# Minibinder design against 2-keto-4-pentenoate hydratase

The target is 2-keto-4-pentenoate hydratase from Ferrovibrio: MTQIAAIIDQLLAARRGGLLLQPTEDLSGFDAVYAIQSGVMAKLGEVGGWKVGRWDAGSPLFYAPISADLIRPAPDTRQPEECRLRGAELEVAFRIDAKLPSPGSHDFLPALAACVTPMAVFEIVDSRLADPKSASKLWNLADVQLNAGLVCGTPLEMSWQPEDFSHPQVQLTADGADVVAGPAMLNTSTPFGMLADLVRSCGAHCGGVQPGQIVTTGSFTGLRFFAKGTQLTGCIANLPPVSVSFAA

The starting binder is: MRKFIWAYDDDDQDQGVIFDDDGTDPLYNATLTRDDDDDATTATATLTDVDTNETREVTATYDGDGWYVDLD

The predicted pose of the binder on its target:
């Protein structure tokens, strides 16, 4: 507990512009990781959303909460104080519109689809660790898997099916130039599949998945970092476009 | 100097980042282009300078632990 409390304090200090955390020893496992996430979120305030993923098909599901303060509608401009590294990923996210179905119910998947609305988002990426490339996967997950918020496109206002986003056409432009263009898919699942897995697995962690929250489900573009002053625009299938800028 | 390409959550094995030596700042976005041979140990890496957007193509090599490039 004392080690975890010190890690929480260091991560909070890094968020406020203080020293980045240098890991000095291994984390003992997922229990420590999620205790660190919970302790940080208790100081940051309201959970506004989640990211969810897998490192590969054989790995356990991982997830991390996203502070409501860092989830904003497009267009948005991120300041250096909010994101030092200027990382971004283009993803499908789901807004939770109603009480979630019980994970054990026989109609779980169709009920889940009926209570969410898809949108395109930019996941904003930063690190509170001094050397994220050398840190273990558990350390990066304890740092909420490098999440620094979401910029959300307009939620879709027409009917949809989960398979609409399994292999969509995507486009990412930086200052009007194509960075990624073409069909894409997630490596280990589909966006709706990742949402379902989160709802089954998250439990009461950080208060659990709740109505009004936004769940982002994995990158169609991979992680890239961009220069100060860059404007990004993203398109996924028939979802309204999303844009974000990094301040000059 | 040998620089390893980092992929932070393994979602996309062909897209990664080269950081500075201290690991604090990203230098290049790196996109690997491979033949359809899953066992290949070389690939073309397109490096995009994070600050200037200038690109260069170099050969990437897999050493058993990760992909790397040799840079000045």
């Amino acid at each position: 507990m004392t080690q975890i409390a010190a890690i929480i304090d260091q991560l909070l200090a890094a968020r406020r512009g203080g020293l980045l955390l240098q890991p000095t020893e291994d984390l003992s496992g997922f229990d420590a990781v999620y205790a660190i996430q919970s302790g940080v979120m208790a100081k940051l305030g309201e959970v506004g959303g989640w990211k969810v993923g897998r490192w590969d098909a054989g790995s356990p599901l991982f997830y991390a909460p996203i502070s409501a303060d860092l989830i904003r509608p497009a267009p948005d401009t991120r300041q250096p104080e909010e994101c030092r590294l200027r990382g971004a990923e283009l993803e499908v996210a789901f807004r939770i519109d109603a009480k979630l179905p019980s994970p054990g119910s026989h109609d779980f998947l169709p009920a889940l689809a009926a209570c969410v609305t898809p949108m395109a988002v930019f996941e904003i990426v930063d690190s509170r660790l001094a050397d994220p490339k050398s840190a273990s996967k558990l350390w990066n997950l304890a740092d909420v898997q490098l999440n620094a918020g979401l910029v959300c496109g307009t939620p879709l206002e027409m009917s949809w099916q989960p398979e609409d986003f399994s292999h969509p056409q995507v486009q990412l432009t930086a200052d009007g130039a194509d960075v990624v263009a073409g069909p894409a898919m997630l490596n280990t699942s589909t966006p709706f599949g990742m949402l379902a897995d989160l709802v089954r697995s998250c439990g009461a962690h950080c208060g659990g998945v709740q109505p009004g929250q936004i769940v982002t489900t994995g990158s169609f573009t991979g992680l890239r970092f961009f220069a100060k002053g860059t404007q990004l625009t993203g398109c996924i299938a028939n979802l309204p476009p999303v844009s974000v800028s990094f301040a000059a | 100097m040998r620089k390893f390409i980092w992929a932070y959550d393994d979602d996309d094995q062909d897209q990664g980042v080269i950081f500075d030596d201290d690991g604090t700042d990203p230098l290049y976005n790196a996109t690997l282009t491979r033949d359809d041979d899953d066992d290949a140990t070389t690939a073309t890496a397109t490096l995009t300078d994070v600050d200037t957007n200038e690109t260069r193509e170099v050969t990437a090599t897999y050493d058993g632990d990760g992909w790397y490039v040799d840079l000045d």

All structures and outcomes here are computed predictions, with no experiment to confirm them.

## Binder loops at positions 10, 22–23 and 51

Given D to W at position 51, the model would expect greatly diminished binding. Binder D51 forms a salt bridge with target R86, whereas W51 rests against target A227, and binder Q15 and F19 also lose packing. The aromatic contact seems a poor trade for the charge pair.

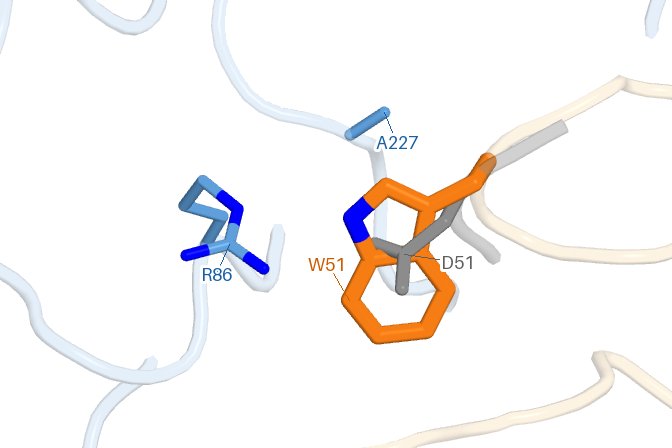
D to W at position 51, with the old side chain gray, the new one orange, and target R86 and A227 blue. In every panel, a dashed line is a polar contact in that particular model; the description keeps to bonds found in a majority of the models.

With D to L at position 10 and G to Q at position 23, predicted affinity falls. Binder L10 keeps target W55 and adds D56, while binder Q23 hydrogen-bonds to target K133. Those gains may be outweighed nearby, where binder F19, T24 and D25 lose links to target P132, A130 and R84, respectively.

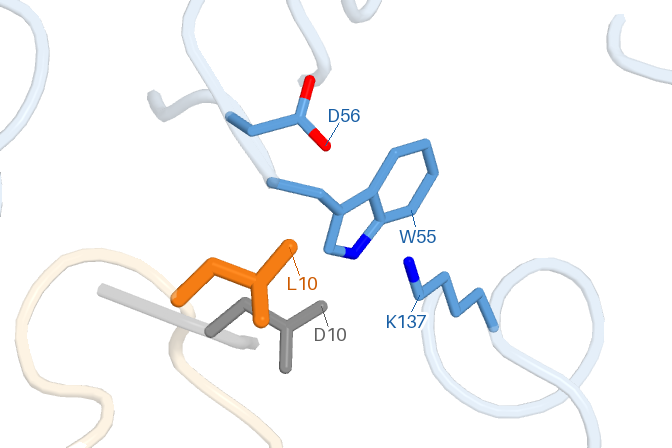
D to L at position 10, with target W55, D56 and K137.

Probably, D to N at position 22 and G to L at position 23 leave the binder holding on far less tightly, the model suggests. Binder N22 has no steady partner and L23 leans on target D131. The links to target P132 and A130 vanish again, so this loop may need glycine's flexibility, though neither mutant isolates position 23.

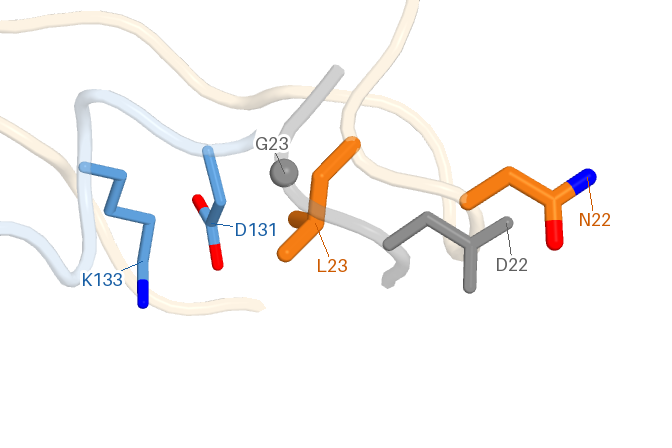
G to L at position 23 and D to N at position 22, with target D131 and K133.

## Binder strands facing target F225

Given N to D at position 29, the model would expect much weaker binding. Binder N29 lies against target R224 and hydrogen-bonds to the backbone of target F225. The mutant cannot be placed reliably, but one plausible cause is that aspartate lacks the amide's hydrogen-bond donor.

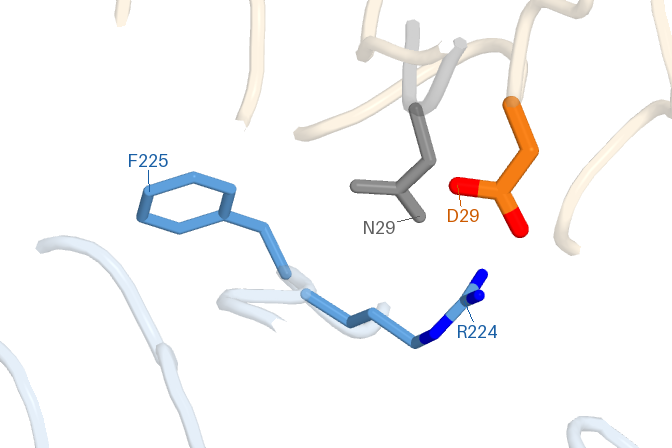
N to D at position 29, with target R224 and F225.

With G to P at position 16 and V to P at position 17, computed affinity drops sharply. Binder G16 grazes target L223 and binder V17 sits against target F225, while the mutant yields no trustworthy complex. Proline has no backbone NH, so consecutive prolines likely disrupt this strand.

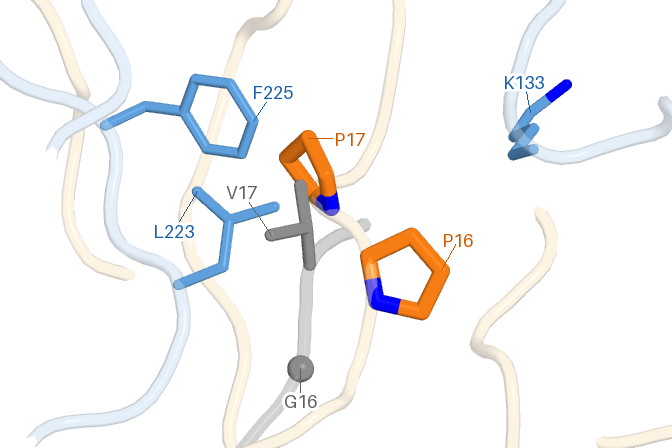
G to P at position 16 and V to P at position 17, with target K133, L223 and F225.

## The binder loop beside target R84

Probably, T to Q at position 24 leaves the binder binding more tightly, by the model's estimate, and this mutant becomes the current lead. Either residue hydrogen-bonds to target R84 and A130. Binder D21 gains a backbone hydrogen bond to target K133, but salt bridges to target R84 and R86 disappear, so the contacts do not clearly explain the gain. Losing the R86 bridge therefore seems insufficient to explain the position 51 result.

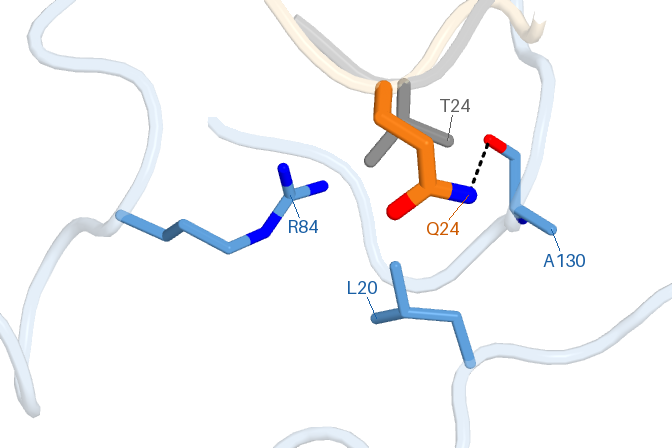
T to Q at position 24, with target L20, R84 and A130.

## Binder Y8, its loop and the following strand

Given Y to F at position 8, the model would expect diminished binding. Both rings nestle among target E89, Q145, L146 and L223, but only tyrosine hydrogen-bonds to target K51 and E89. This partly charged pocket appears to reward the hydroxyl.

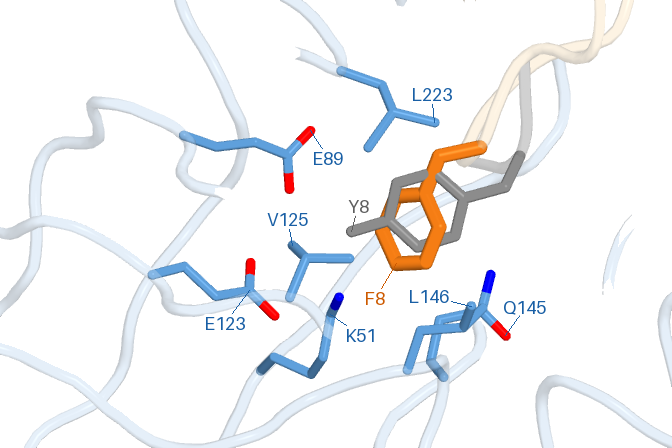
Y to F at position 8, with target residues including K51, E89, Q145, L146 and L223.

With D to N at position 11 and D to S at position 20, predicted affinity rises, and both changes are kept. Binder D11 has a backbone hydrogen bond with target W55 and a salt bridge with target K137, but sits near the negative target D56. Binder N11 only brushes W55 and K137, and position 20 skims target K133 either way. Reduced repulsion may help, though neither change is tested alone.

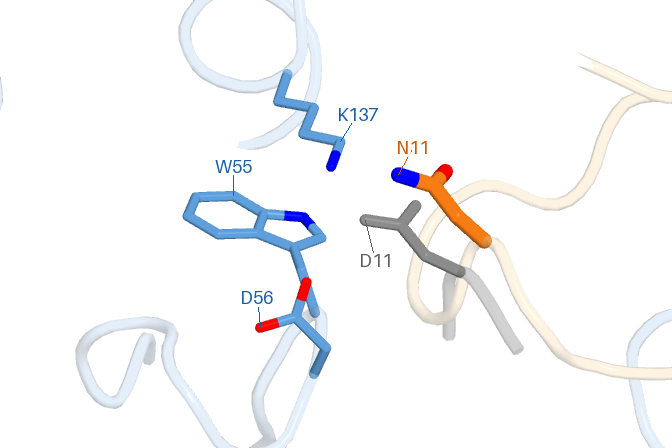
D to N at position 11, with target W55, D56 and K137.

Probably, Y to F at position 8 with V to T at position 17 leaves modelled binding about as tight, so the current lead stands. Binder F8 again forfeits the tyrosine's hydrogen bonds, while T17 touches target F225 as valine does. Threonine may offset the loss, but the background has also changed since F8 was tried alone.

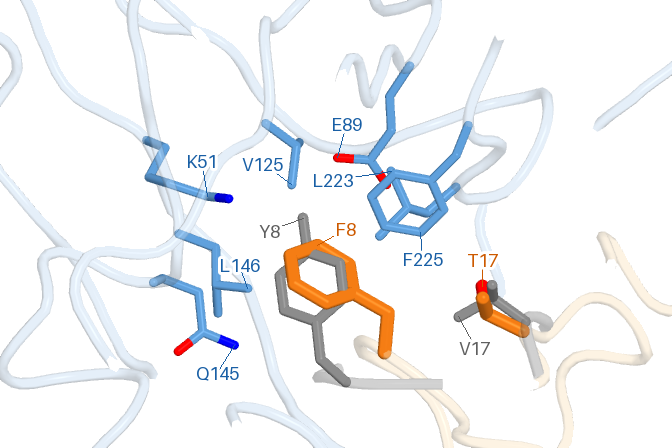
Y to F at position 8 and V to T at position 17, with target residues including K51, E89 and F225.

Given A to Q at position 7 and V to T at position 17, the model would expect improved binding, and both join the current lead. Position 7 has no steady target contact before or after, and binder T17 stays on target F225. The benefit may be indirect: binder W6 gains target L223, and binder Y8 and D10 gain hydrogen bonds to the backbones of target Q145 and R54. Some contacts go, including the bond from binder Y8 to target E89.

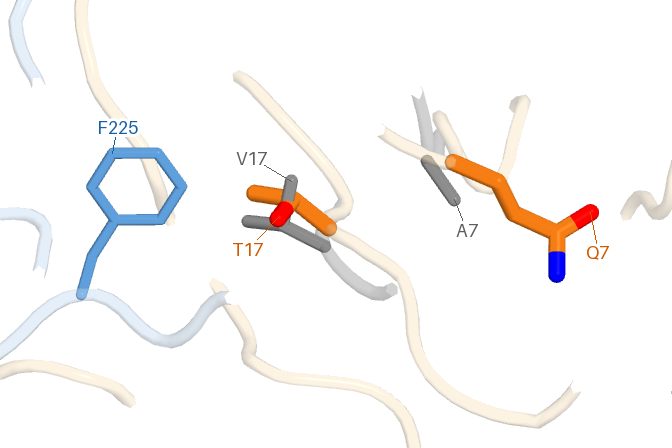
A to Q at position 7 and V to T at position 17, with target F225.

With Q to F at position 15, computed affinity falls. Binder F15 lies against target G222 and R224 but cannot reproduce glutamine's hydrogen bond to that arginine, and binder Y8 loses a backbone bond to target Q145. A polar partner seems to suit this spot.

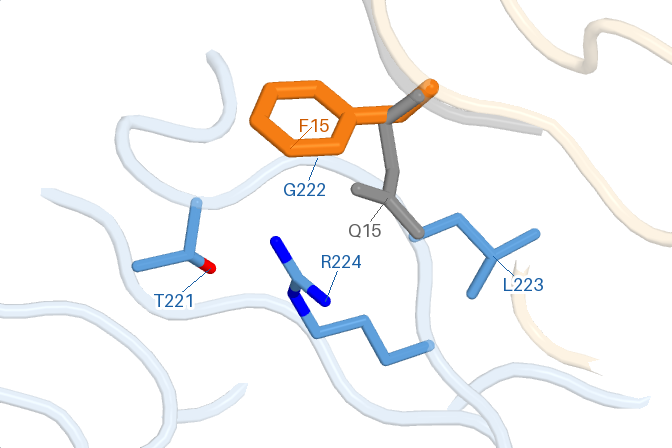
Q to F at position 15, with target T221, G222, L223 and R224.

## Binder position 62

Probably, Y to K at position 62 leaves predicted binding about as tight, and the change is not kept. Neither side chain steadily touches the target, which likely explains the indifference.

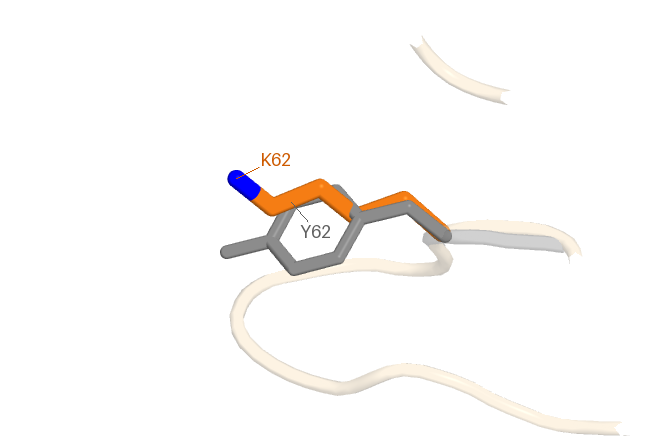
Y to K at position 62, with no target residue near enough to draw.

## Around target N187, R84 and R224–F226

Given D to N at position 10 and D to Y at position 22, the model would expect weaker binding. Binder D10 pairs its backbone with those of target R54 and W55 and hydrogen-bonds to target T188. Binder N10 still reaches target R54 and N187 but loses that pairing and the T188 bond, while binder Y22 finds no steady partner. Position 10 looks the likelier cause, without being isolated.

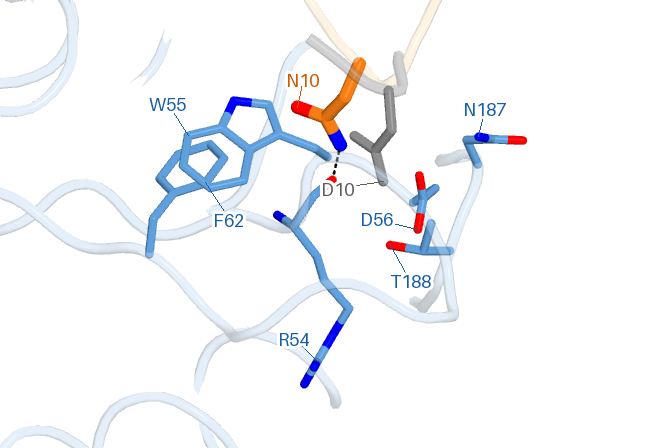
D to N at position 10, with target residues including R54, W55, N187 and T188.

With D to V at position 25 and T to D at position 31, predicted affinity stays about where it was, and the current lead is retained. Position 25 makes no steady contact either way. Binder D31 turns a glancing contact with target R224 into a salt bridge, but binder Q15 stops packing against that arginine, so gains and losses may cancel.

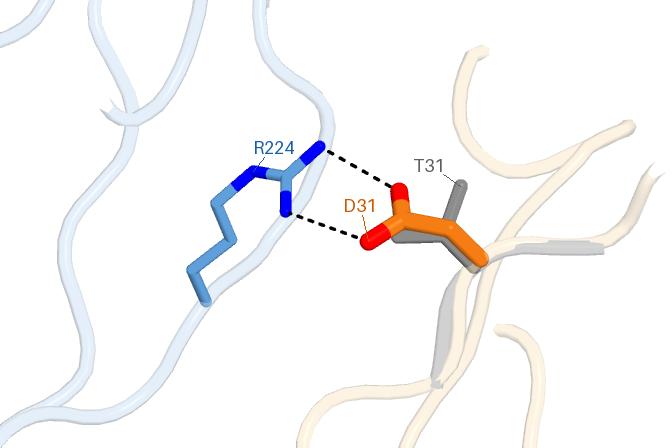
T to D at position 31, with target R224.

Probably, F to R at position 4 and Q to S at position 24 leave computed binding roughly unchanged, and neither is adopted. Position 4 gives up only a faint touch on target K133. Binder S24 preserves the hydrogen bond to target R84, which makes sense because it comes from the binder's backbone.

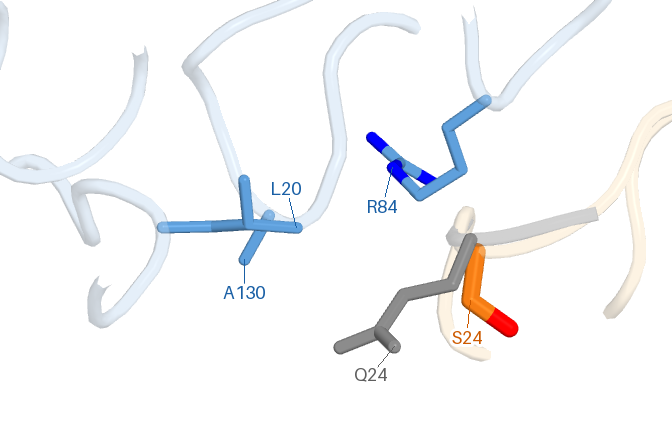
Q to S at position 24, with target L20, R84 and A130.

Given P to Y at position 26 and V to I at position 50, the model would expect severely diminished binding. Binder P26 and V50 both press against target F225, and V50 also meets target F226. Larger side chains may crowd this patch, but there is no dependable model of the bound mutant to check.

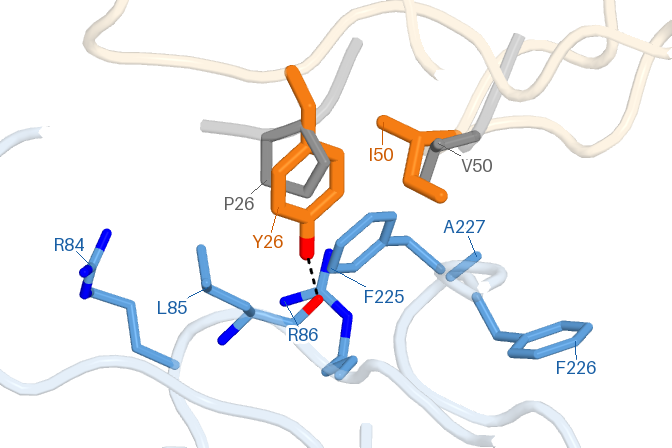
P to Y at position 26 and V to I at position 50, with target residues including L85, F225 and F226.

With N to A at position 11 and T to W at position 31, modelled affinity falls. In the current lead, binder N11 rests on target L186 and hydrogen-bonds to the backbone of target N187. Alanine loses both interactions, and neighbouring binder D10 loses bonds to target R54 and T188. Binder W31, like threonine, only grazes target R224, so the loop is the more plausible source of the drop.

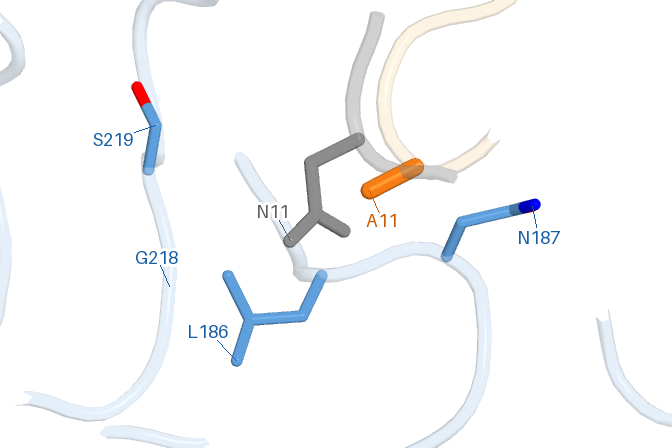
N to A at position 11, with target L186, N187, G218 and S219.

## The whole interface

The best design, predicted to bind far better than the start, is: MRKFIWQYDDNDQDQGTIFSDDGQDPLYNATLTRDDDDDATTATATLTDVDTNETREVTATYDGDGWYVDLD

It carries A to Q at position 7, D to N at position 11, V to T at position 17, D to S at position 20 and T to Q at position 24. Its interface is modelled with confidence.

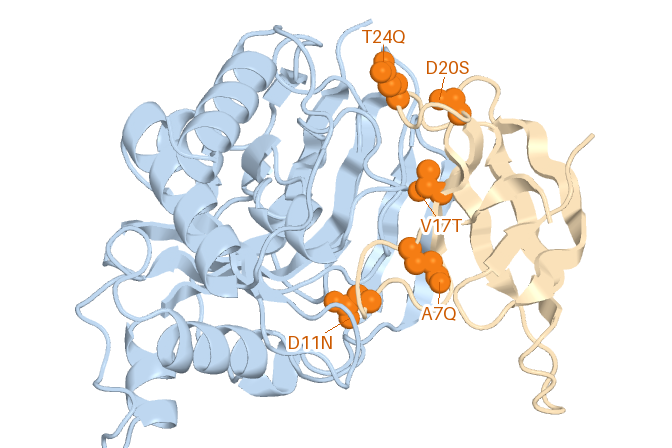
The final complex, with the target pale blue, the binder pale orange, and side chains that differ from the start as orange spheres.

The predictions favor tyrosine at binder position 8, with its ring among target V125, L146 and L223 and its hydroxyl reaching target K51. In the same loop, they favor aspartate at 10 and a neutral amide at 11, engaging target R54, W55 and L186–T188, although that evidence comes from paired changes.

Around target R224–F226, they favor hydrogen-bonding amides at binder positions 15 and 29, alongside compact binder residues T17, P26 and V50. Binder W6 and F19 add aromatic packing against target K133 but are never varied. Glutamine is preferred to threonine at binder position 24, where serine also appears tolerable.

The predictions argue against prolines at binder positions 16–17, tryptophan at 51, extra bulk at 23 or at 26 and 50 together, and trading the interface's hydrogen-bonding side chains for purely hydrophobic ones.